Q: A tryptophan on a loop marks this site on the chaperone modulatory protein CbpM from Rhodospirillales.

The target sequence: MDRNDMDQHGARWRTEEVLATCRRVSSAQLTVWVERHWLRPRHEGTGFVFSAADMARLELICDLREDLALDDEAMPVVLSLLDTVYGLRRRLRVLAEAIGDLPPEARYLLQDELRKREEKEE

The starting nanobody: QWQLVESGGGLVQAGGSLRLSCTASGFTISTFAMGWYRQTAGNEREWVAFITVRGTTFYADSVKGRFTISRDNAKNTVYLQMNSLKPEDTAVYYCAAFDRFYPGNDHWGQGTPVTVSS

The two are predicted to dock like this:
């Protein structure tokens, strides 16, 4: 089963529910953030449906604005950097899983070579 | 490897209580929003409860006032306290983690069965 299918079937919030529960965002702010693609809820029927991941992202945006005073020009830069870091971490996770599937001797040789390359860079 | 492992399920009489636990390994839950879901055979999965990184909680109408979600980041664990259980709460309960930084980086547990007998 696709991970997105489980999220779609599990939890979803309409805009009214988001605003009623998450008091750190106004209707106007939420509209602007969706228009700027800082949040990417699904468009269903006459409005938006927010997933659990969307709610987690919403809280992050609120925290960045309030705790770090991040302004509107900086926000897309920070969010873009986070996406880049995720892409890199995902690629490393896939590689680590593939290495874990190798025979032990091949895994030891590869790990030893990786250690040598890390020492050389220092 | 990133994993979520649920525990604490079992058989309980109607009106009773259970506490489910979900412990993460391979990642820390401190930057993840966490949720509980449930599914009966032949039906769609139903959302039950959700807790954000900062601890704001949300509940499905069917469990409000009876269930409480909480998190302990130091133990890398999220809990679901289920009180006043009803036969309709019978389901397999799943834990899920939703990355606050990277939308779409979600993790799911394999589930723990809960049976509430009348």
């Amino acid at each position: 089963m696709d991970r997105n299918d489980m999220d779609q079937h599990g939890a979803r919030w309409r805009t009214e529910e988001v605003l009623a529960t998450c008091r750190r965002v106004s209707s106007a702010q939420l509209t602007v953030w969706v228009e700027r693609h800082w949040l990417r809820p699904r468009h269903e029927g006459t409005g938006f449906v927010f997933s659990a991941a969307d709610m987690a992202r919403l809280e992050l945006i609120c925290d960045l604005r309030e705790d770090l005073a991040l302004d509107d020009e900086a926000m897309p830069v920070v969010l873009s950097l986070l996406d880049t870091v995720y892409g890199l971490r995902r690629r490393l996770r896939v590689l680590a899983e593939a290495i874990g599937d190798l025979p032990p001797e091949a895994r030891y040789l590869l790990q030893d070579e990786l250690r040598k390359r890390e020492e050389k860079e220092e | 490897q990133w994993q979520l492992v649920e525990s604490g399920g079992g058989l309980v009489q109607a009106g009773g209580s259970l506490r489910l636990s979900c412990t993460a390994s391979g990642f820390t839950i401190s930057t993840f929003a966490m949720g509980w879901y449930r599914q009966t055979a032949g039906n769609e999965r139903e959302w039950v409860a959700f807790i954000t990184v900062r601890g704001t909680t949300f509940y499905a109408d069917s469990v409000k006032g009876r269930f409480t979600i909480s998190r302990d980041n130091a133990k890398n664990t999220v809990y679901l306290q289920m009180n006043s259980l009803k036969p309709e709460d019978t389901a397999v309960y799943y834990c899920a983690a939703f990355d606050r930084f990277y939308p779409g980086n979600d993790h799911w547990g394999q589930g723990t069965p809960v049976t509430v007998s009348s």

How do they meet?

A: Every structure, and every rise, fall or lack of change in affinity, is computed rather than measured. With each chain numbered sequentially, that tryptophan is target W13, which lies against binder W47, F50 and F58. Binder R54 and R100 pair with acidic target residues, and CDR3 reaches on to target L82 and Y86.

Q: What does P103->Y, in the binder's CDR3, do in the first round?

A: Predicted affinity rises sharply, and the edit is kept. Proline rests only against target R57. Tyrosine also touches target R40, A53 and D54, and hydrogen-bonds to D54 and the R40 backbone. It probably suits this spot by offering a broad ring with a polar tip.

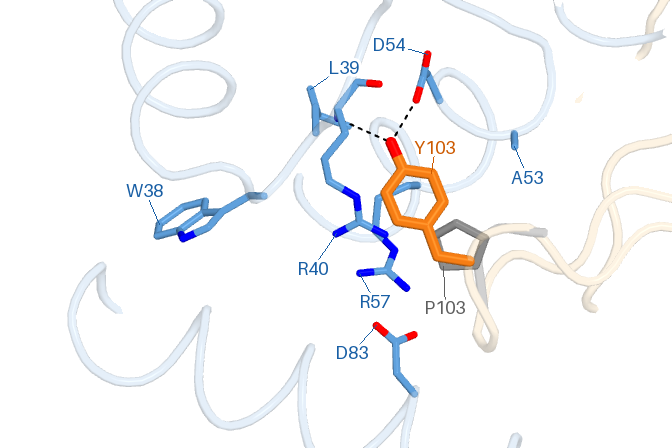
P103->Y near target R40, A53, D54 and R57, with the old side chain gray, the new one orange and target residues blue. Dashes in these pictures mark polar contacts in a single prediction; the text counts only contacts that most of the models share.

Q: What about A33->V + Y102->H, in CDR1 and CDR3?

A: Predicted affinity falls against the best design so far, so both are dropped. Valine meets target A56 more fully than alanine, while histidine retains target Y86 and R90 but loses G87. Binder F58 also leaves target W13 and M55. Either edit could be responsible.

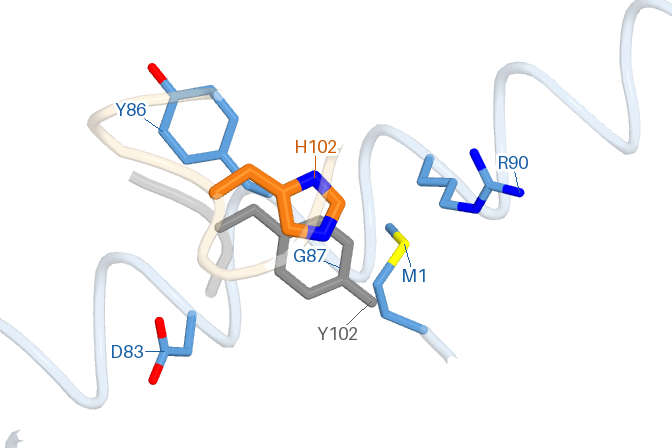
Y102->H beside target Y86, G87 and R90.

Q: And G104->D, in CDR3?

A: It brings a large fall in predicted affinity. Glycine only grazes target A53, and the variant has no reliably modelled binding position. The loop may need glycine's flexibility or small size here.

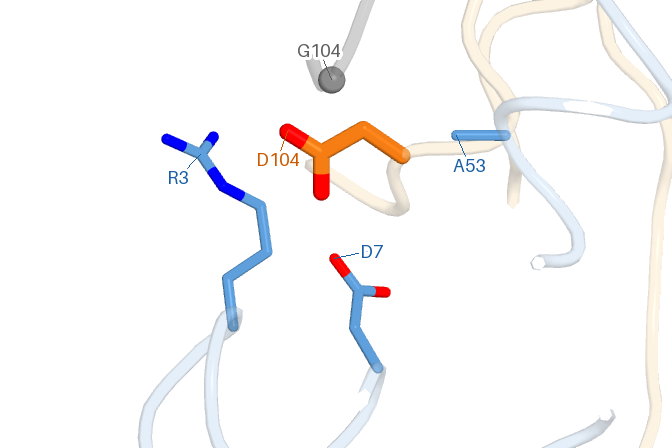
G104->D, with the variant overlaid on the earlier pose, near target R3, D7 and A53.

Q: How does Y103->F fare?

A: Predicted affinity falls steeply, and the complex becomes uncertain. Phenylalanine lacks the hydroxyl, which suggests that tyrosine's hydrogen bonds to target R40 and D54 matter. Proline also lacks it, yet has a modelled interface, so a bulky nonpolar tip among polar groups may carry its own cost.

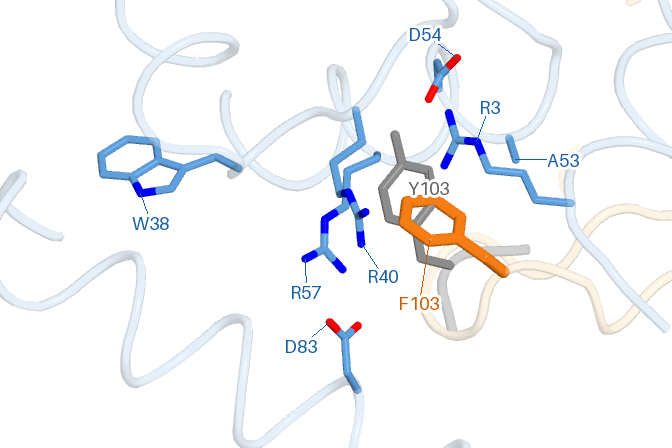
Y103->F among target R40, D54 and R57.

Q: What happens with F98->A, earlier in CDR3?

A: There is a large drop in predicted affinity. Phenylalanine lies against target A52, whereas the alanine variant cannot be placed with confidence. The ring may fill space at the interface or support the loop.

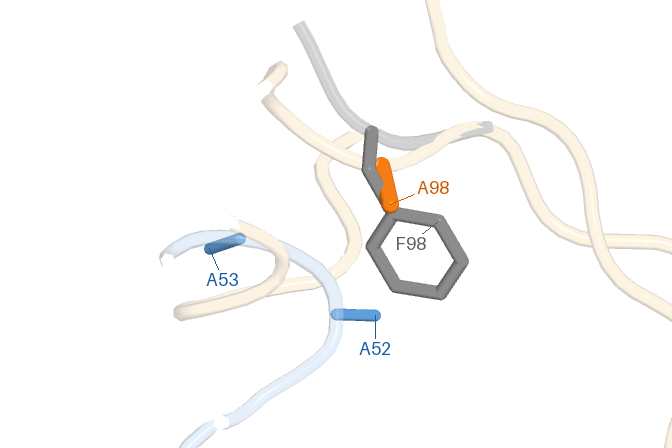
F98->A, with the variant overlaid on the earlier pose, beside target A52 and A53.

Q: And F101->M, in the same loop?

A: Predicted affinity holds about level, and F101 stays. Methionine keeps the ring's contacts with target L60 and L82 but loses Y86, while binder Y102 shifts toward target V85 and R89. A flexible hydrophobic chain seems adequate against these leucines.

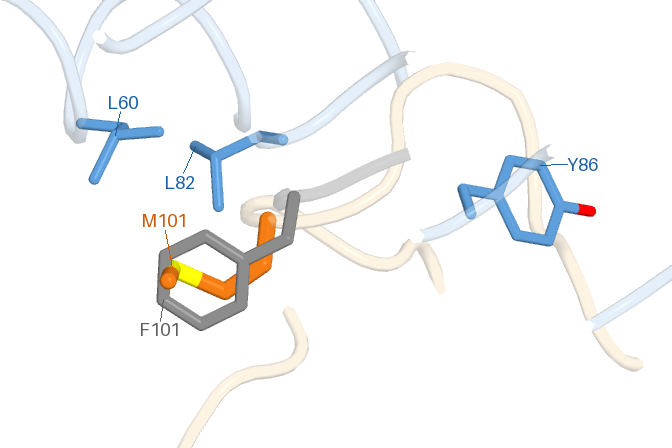
F101->M beside target L60, L82 and Y86.

Q: What does Y103->K do?

A: Predicted affinity falls a long way. Tyrosine's contacts around target R40 and D54 vanish, and lysine instead makes a backbone hydrogen bond to target R90. Binder Y102 moves over to target R40, suggesting that the loop sits differently when lysine replaces the ring.

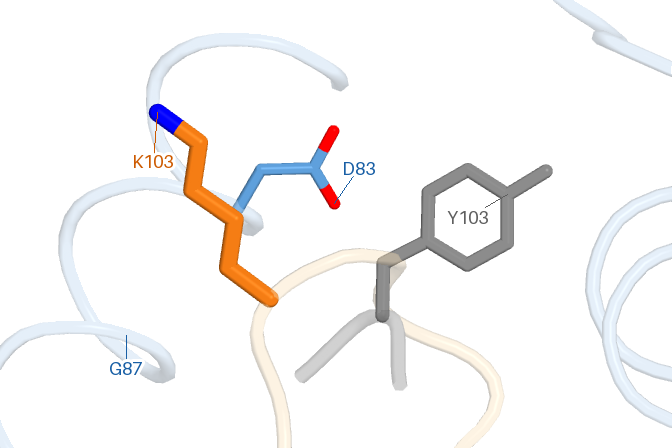
Y103->K, with the old binder overlaid on the new pose, near target D83 and G87.

Q: How about F101->L + N105->D, both in CDR3?

A: The pair lowers predicted affinity greatly. Beforehand, binder F101 covers target L60, L82 and Y86, and binder N105 brushes target R90. Afterward there is no dependable arrangement, so contacts cannot explain the loss or assign it to either edit.

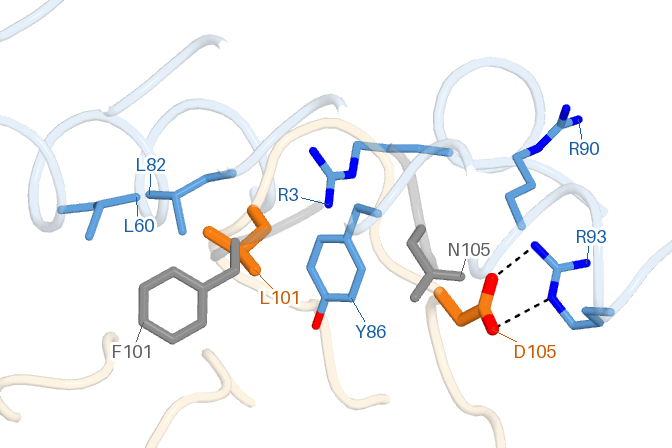
F101->L + N105->D near target L60, L82, Y86 and R90.

Q: In CDR2, what comes of F50->L + R54->Y?

A: Predicted affinity falls heavily. Leucine keeps target W13 but loses A52 and M55. Tyrosine touches target D63, without arginine's salt bridges to D63 and D67 or the backbone hydrogen bond to E59. Reduced packing and lost charge pairing could both contribute.

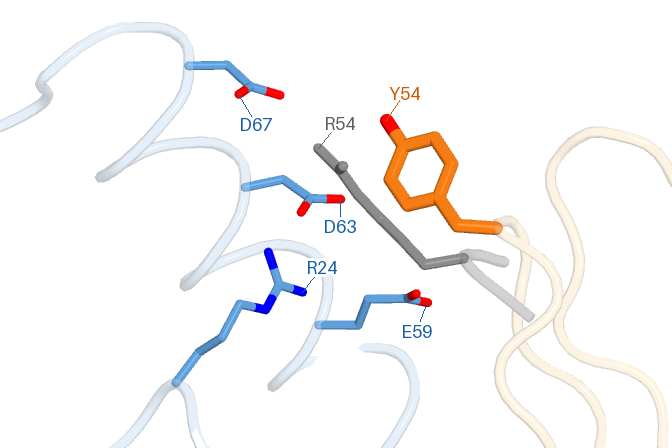
R54->Y near target R24, E59, D63 and D67.

Q: And T56->V + F58->S, also in CDR2?

A: Predicted affinity rises, and both join Y103 in the best design so far. Valine, like threonine, only skims target T21 and E59, and serine gives up the ring's close fit against target W13, T21 and M55. These local changes do not explain the gain. The binder may settle better overall, since its A33 now meets target A56 and its R100 gains a backbone hydrogen bond to target R57.

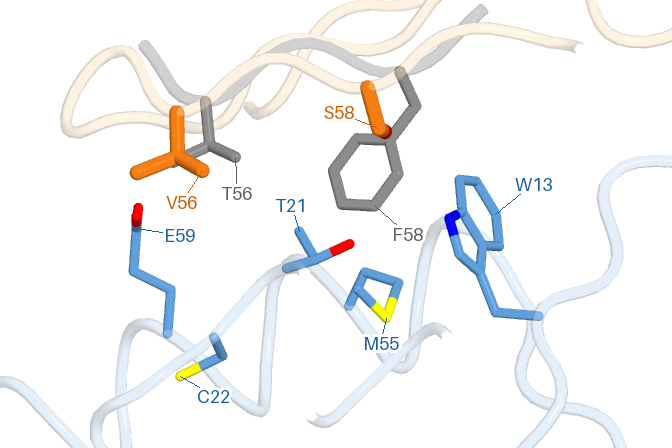
T56->V + F58->S near target W13, T21, M55 and E59.

Q: What follows from R100->V + N105->E, in CDR3?

A: Predicted affinity falls sharply. Arginine lies along target A56 and L60 and forms salt bridges with E59 and D63, while the variant has no trustworthy placement. Valine cannot pair with those acids, though the new glutamate may also contribute.

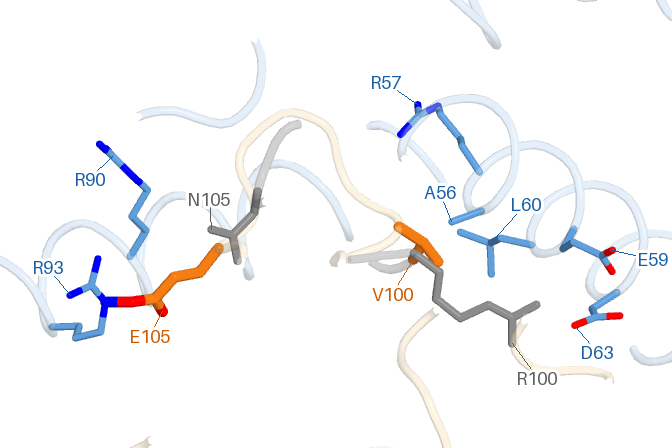
R100->V + N105->E near target E59, L60, D63 and R90.

Q: What about F50->A + S58->T, in CDR2?

A: This round gives a large fall in predicted affinity. Threonine gains contact with target T21, but alanine loses target A52 and M55, retaining only W13. Both rounds that shrink binder F50 fare badly, which points to a need for its ring, although neither isolates it.

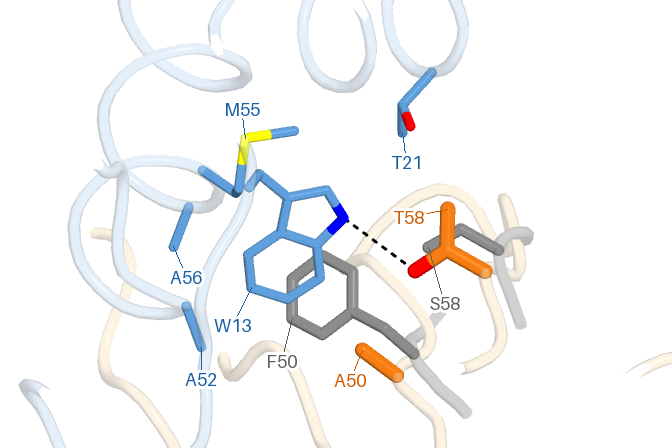
F50->A + S58->T beside target W13, T21, A52 and M55.

Q: And R100->N + G104->F?

A: Predicted affinity drops far, leaving no convincing model of the complex. Asparagine lacks the reach and charge that arginine offers target E59 and D63, and phenylalanine adds bulk where glycine skirts target A53. Either could be disruptive.

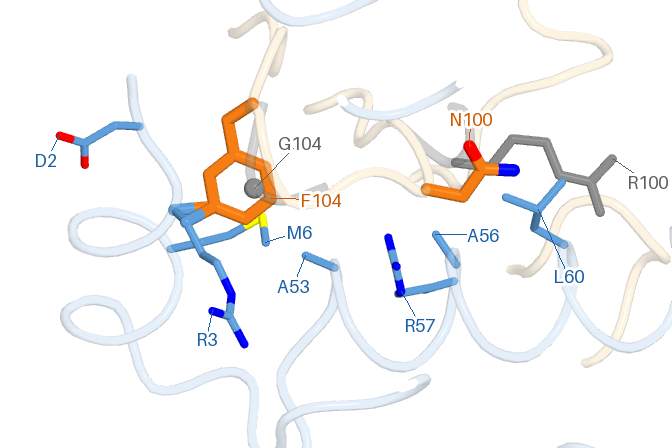
R100->N + G104->F near target R3, A53, A56 and L60.

Q: What does R100->A do alone?

A: Predicted affinity falls steeply, and the binding position is again unclear. This edit isolates the arginine, whose salt bridges to target E59 and D63 and contacts with A56 and L60 probably anchor CDR3.

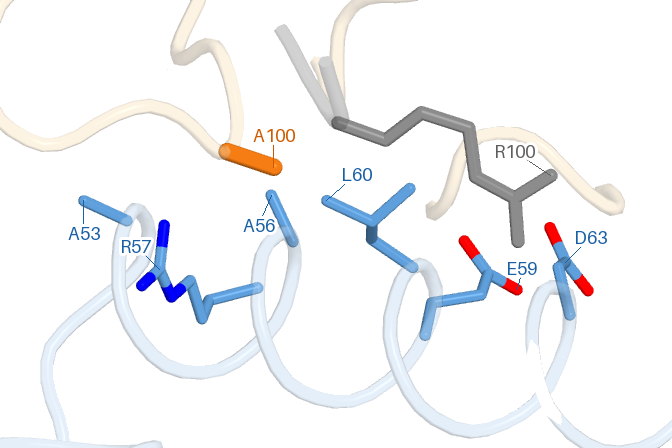
R100->A beside target A56, E59, L60 and D63.

Q: How does Y102->D fare?

A: Predicted affinity is essentially unchanged, so Y102 remains. Aspartate still touches target Y86, loses G87, and replaces ring contact with a salt bridge to target R90. Charge pairing seems to offset the lost surface.

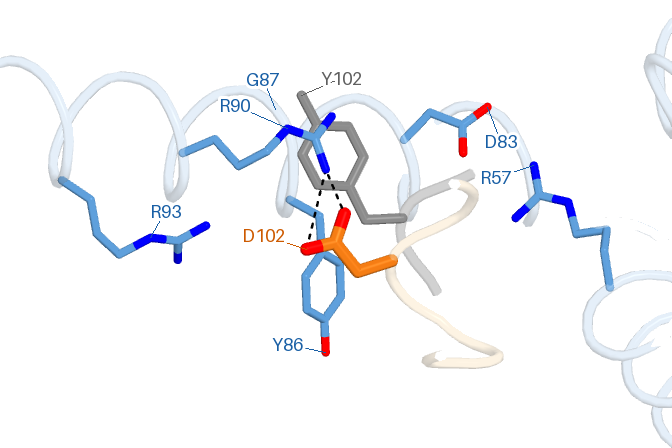
Y102->D near target Y86, G87 and R90.

Q: What about Y103->K, now with binder V56 and S58 present?

A: The fall in predicted affinity is again large. Lysine ends up by target D83 and R90, away from tyrosine's site around L39, R40 and D54, and binder Y102 moves toward that site. A positive charge apparently cannot replace tyrosine, even beside the target's acidic D54.

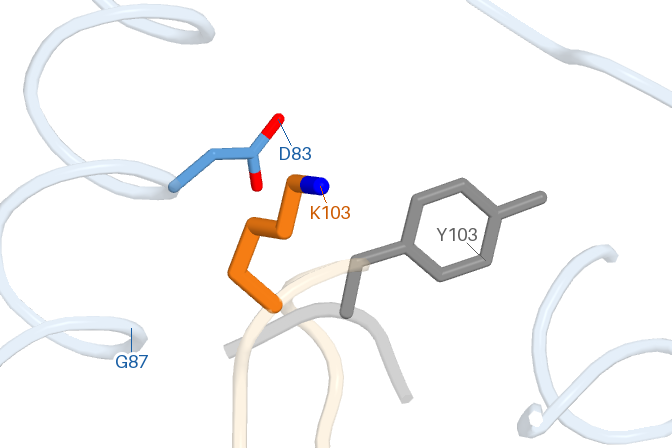
Y103->K near target D83 and G87, with the old binder superimposed on the new pose.

Q: And F101->Y + N105->Y?

A: Predicted affinity rises, and both edits are kept. Binder Y101 preserves the contacts with target L60, L82 and Y86. Binder Y105 rests against target R90, which asparagine hardly reaches. Aromatic rings often sit favorably against arginine, making this a plausible source of the gain, but neither edit is tested alone.

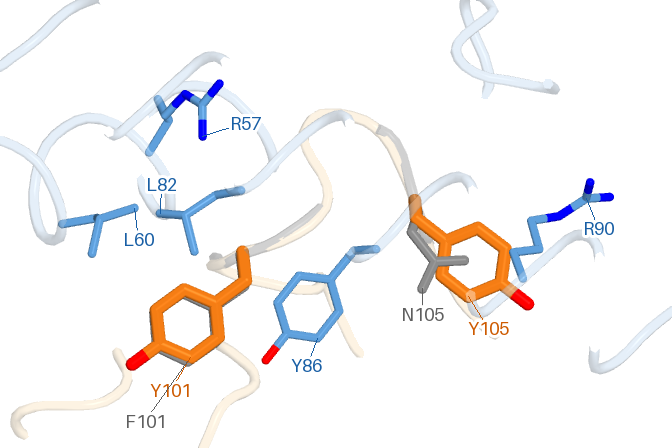
F101->Y + N105->Y beside target L60, L82, Y86 and R90.

Q: Which design is best overall?

A: The one carrying T56->V + F58->S + F101->Y + P103->Y + N105->Y, whose predicted affinity is far above the start and whose interface is confidently modelled.

Its sequence: QWQLVESGGGLVQAGGSLRLSCTASGFTISTFAMGWYRQTAGNEREWVAFITVRGVTSYADSVKGRFTISRDNAKNTVYLQMNSLKPEDTAVYYCAAFDRYYYGYDHWGQGTPVTVSS

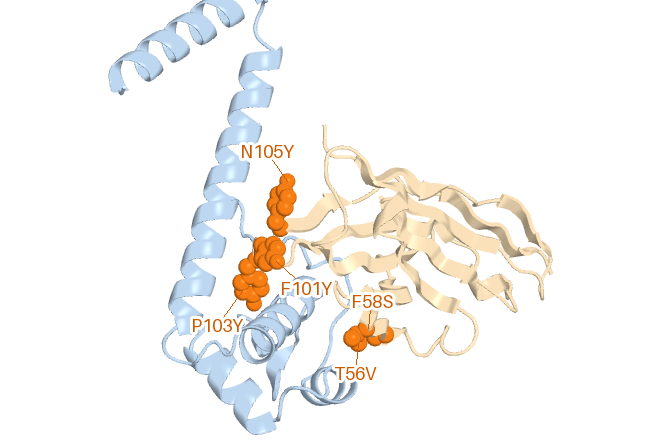
The whole final complex, with the target pale blue, the binder pale orange and side chains that differ from the start as orange spheres.

Q: What does this target want from a binder?

A: The predictions favor tyrosine at binder position 103, combining ring contact with hydrogen bonds to target R40 and D54, and arginine at binder position 100, beside target L60 and D63. They also favor keeping binder F98 against target A52 and glycine at binder position 104. On the weaker evidence of paired edits, they favor binder F50 against target W13, A52 and M55, binder R54 toward target D63 and D67, binder Y105 on target R90, and binder V56 with S58.

There is more latitude at binder position 101, where an aromatic ring or methionine covers the target's leucines, and at 102, where tyrosine or aspartate engages target R90. The predictions argue against shrinking binder F98 or F50, removing the charge of R100, enlarging G104, or exchanging Y103 for phenylalanine or lysine.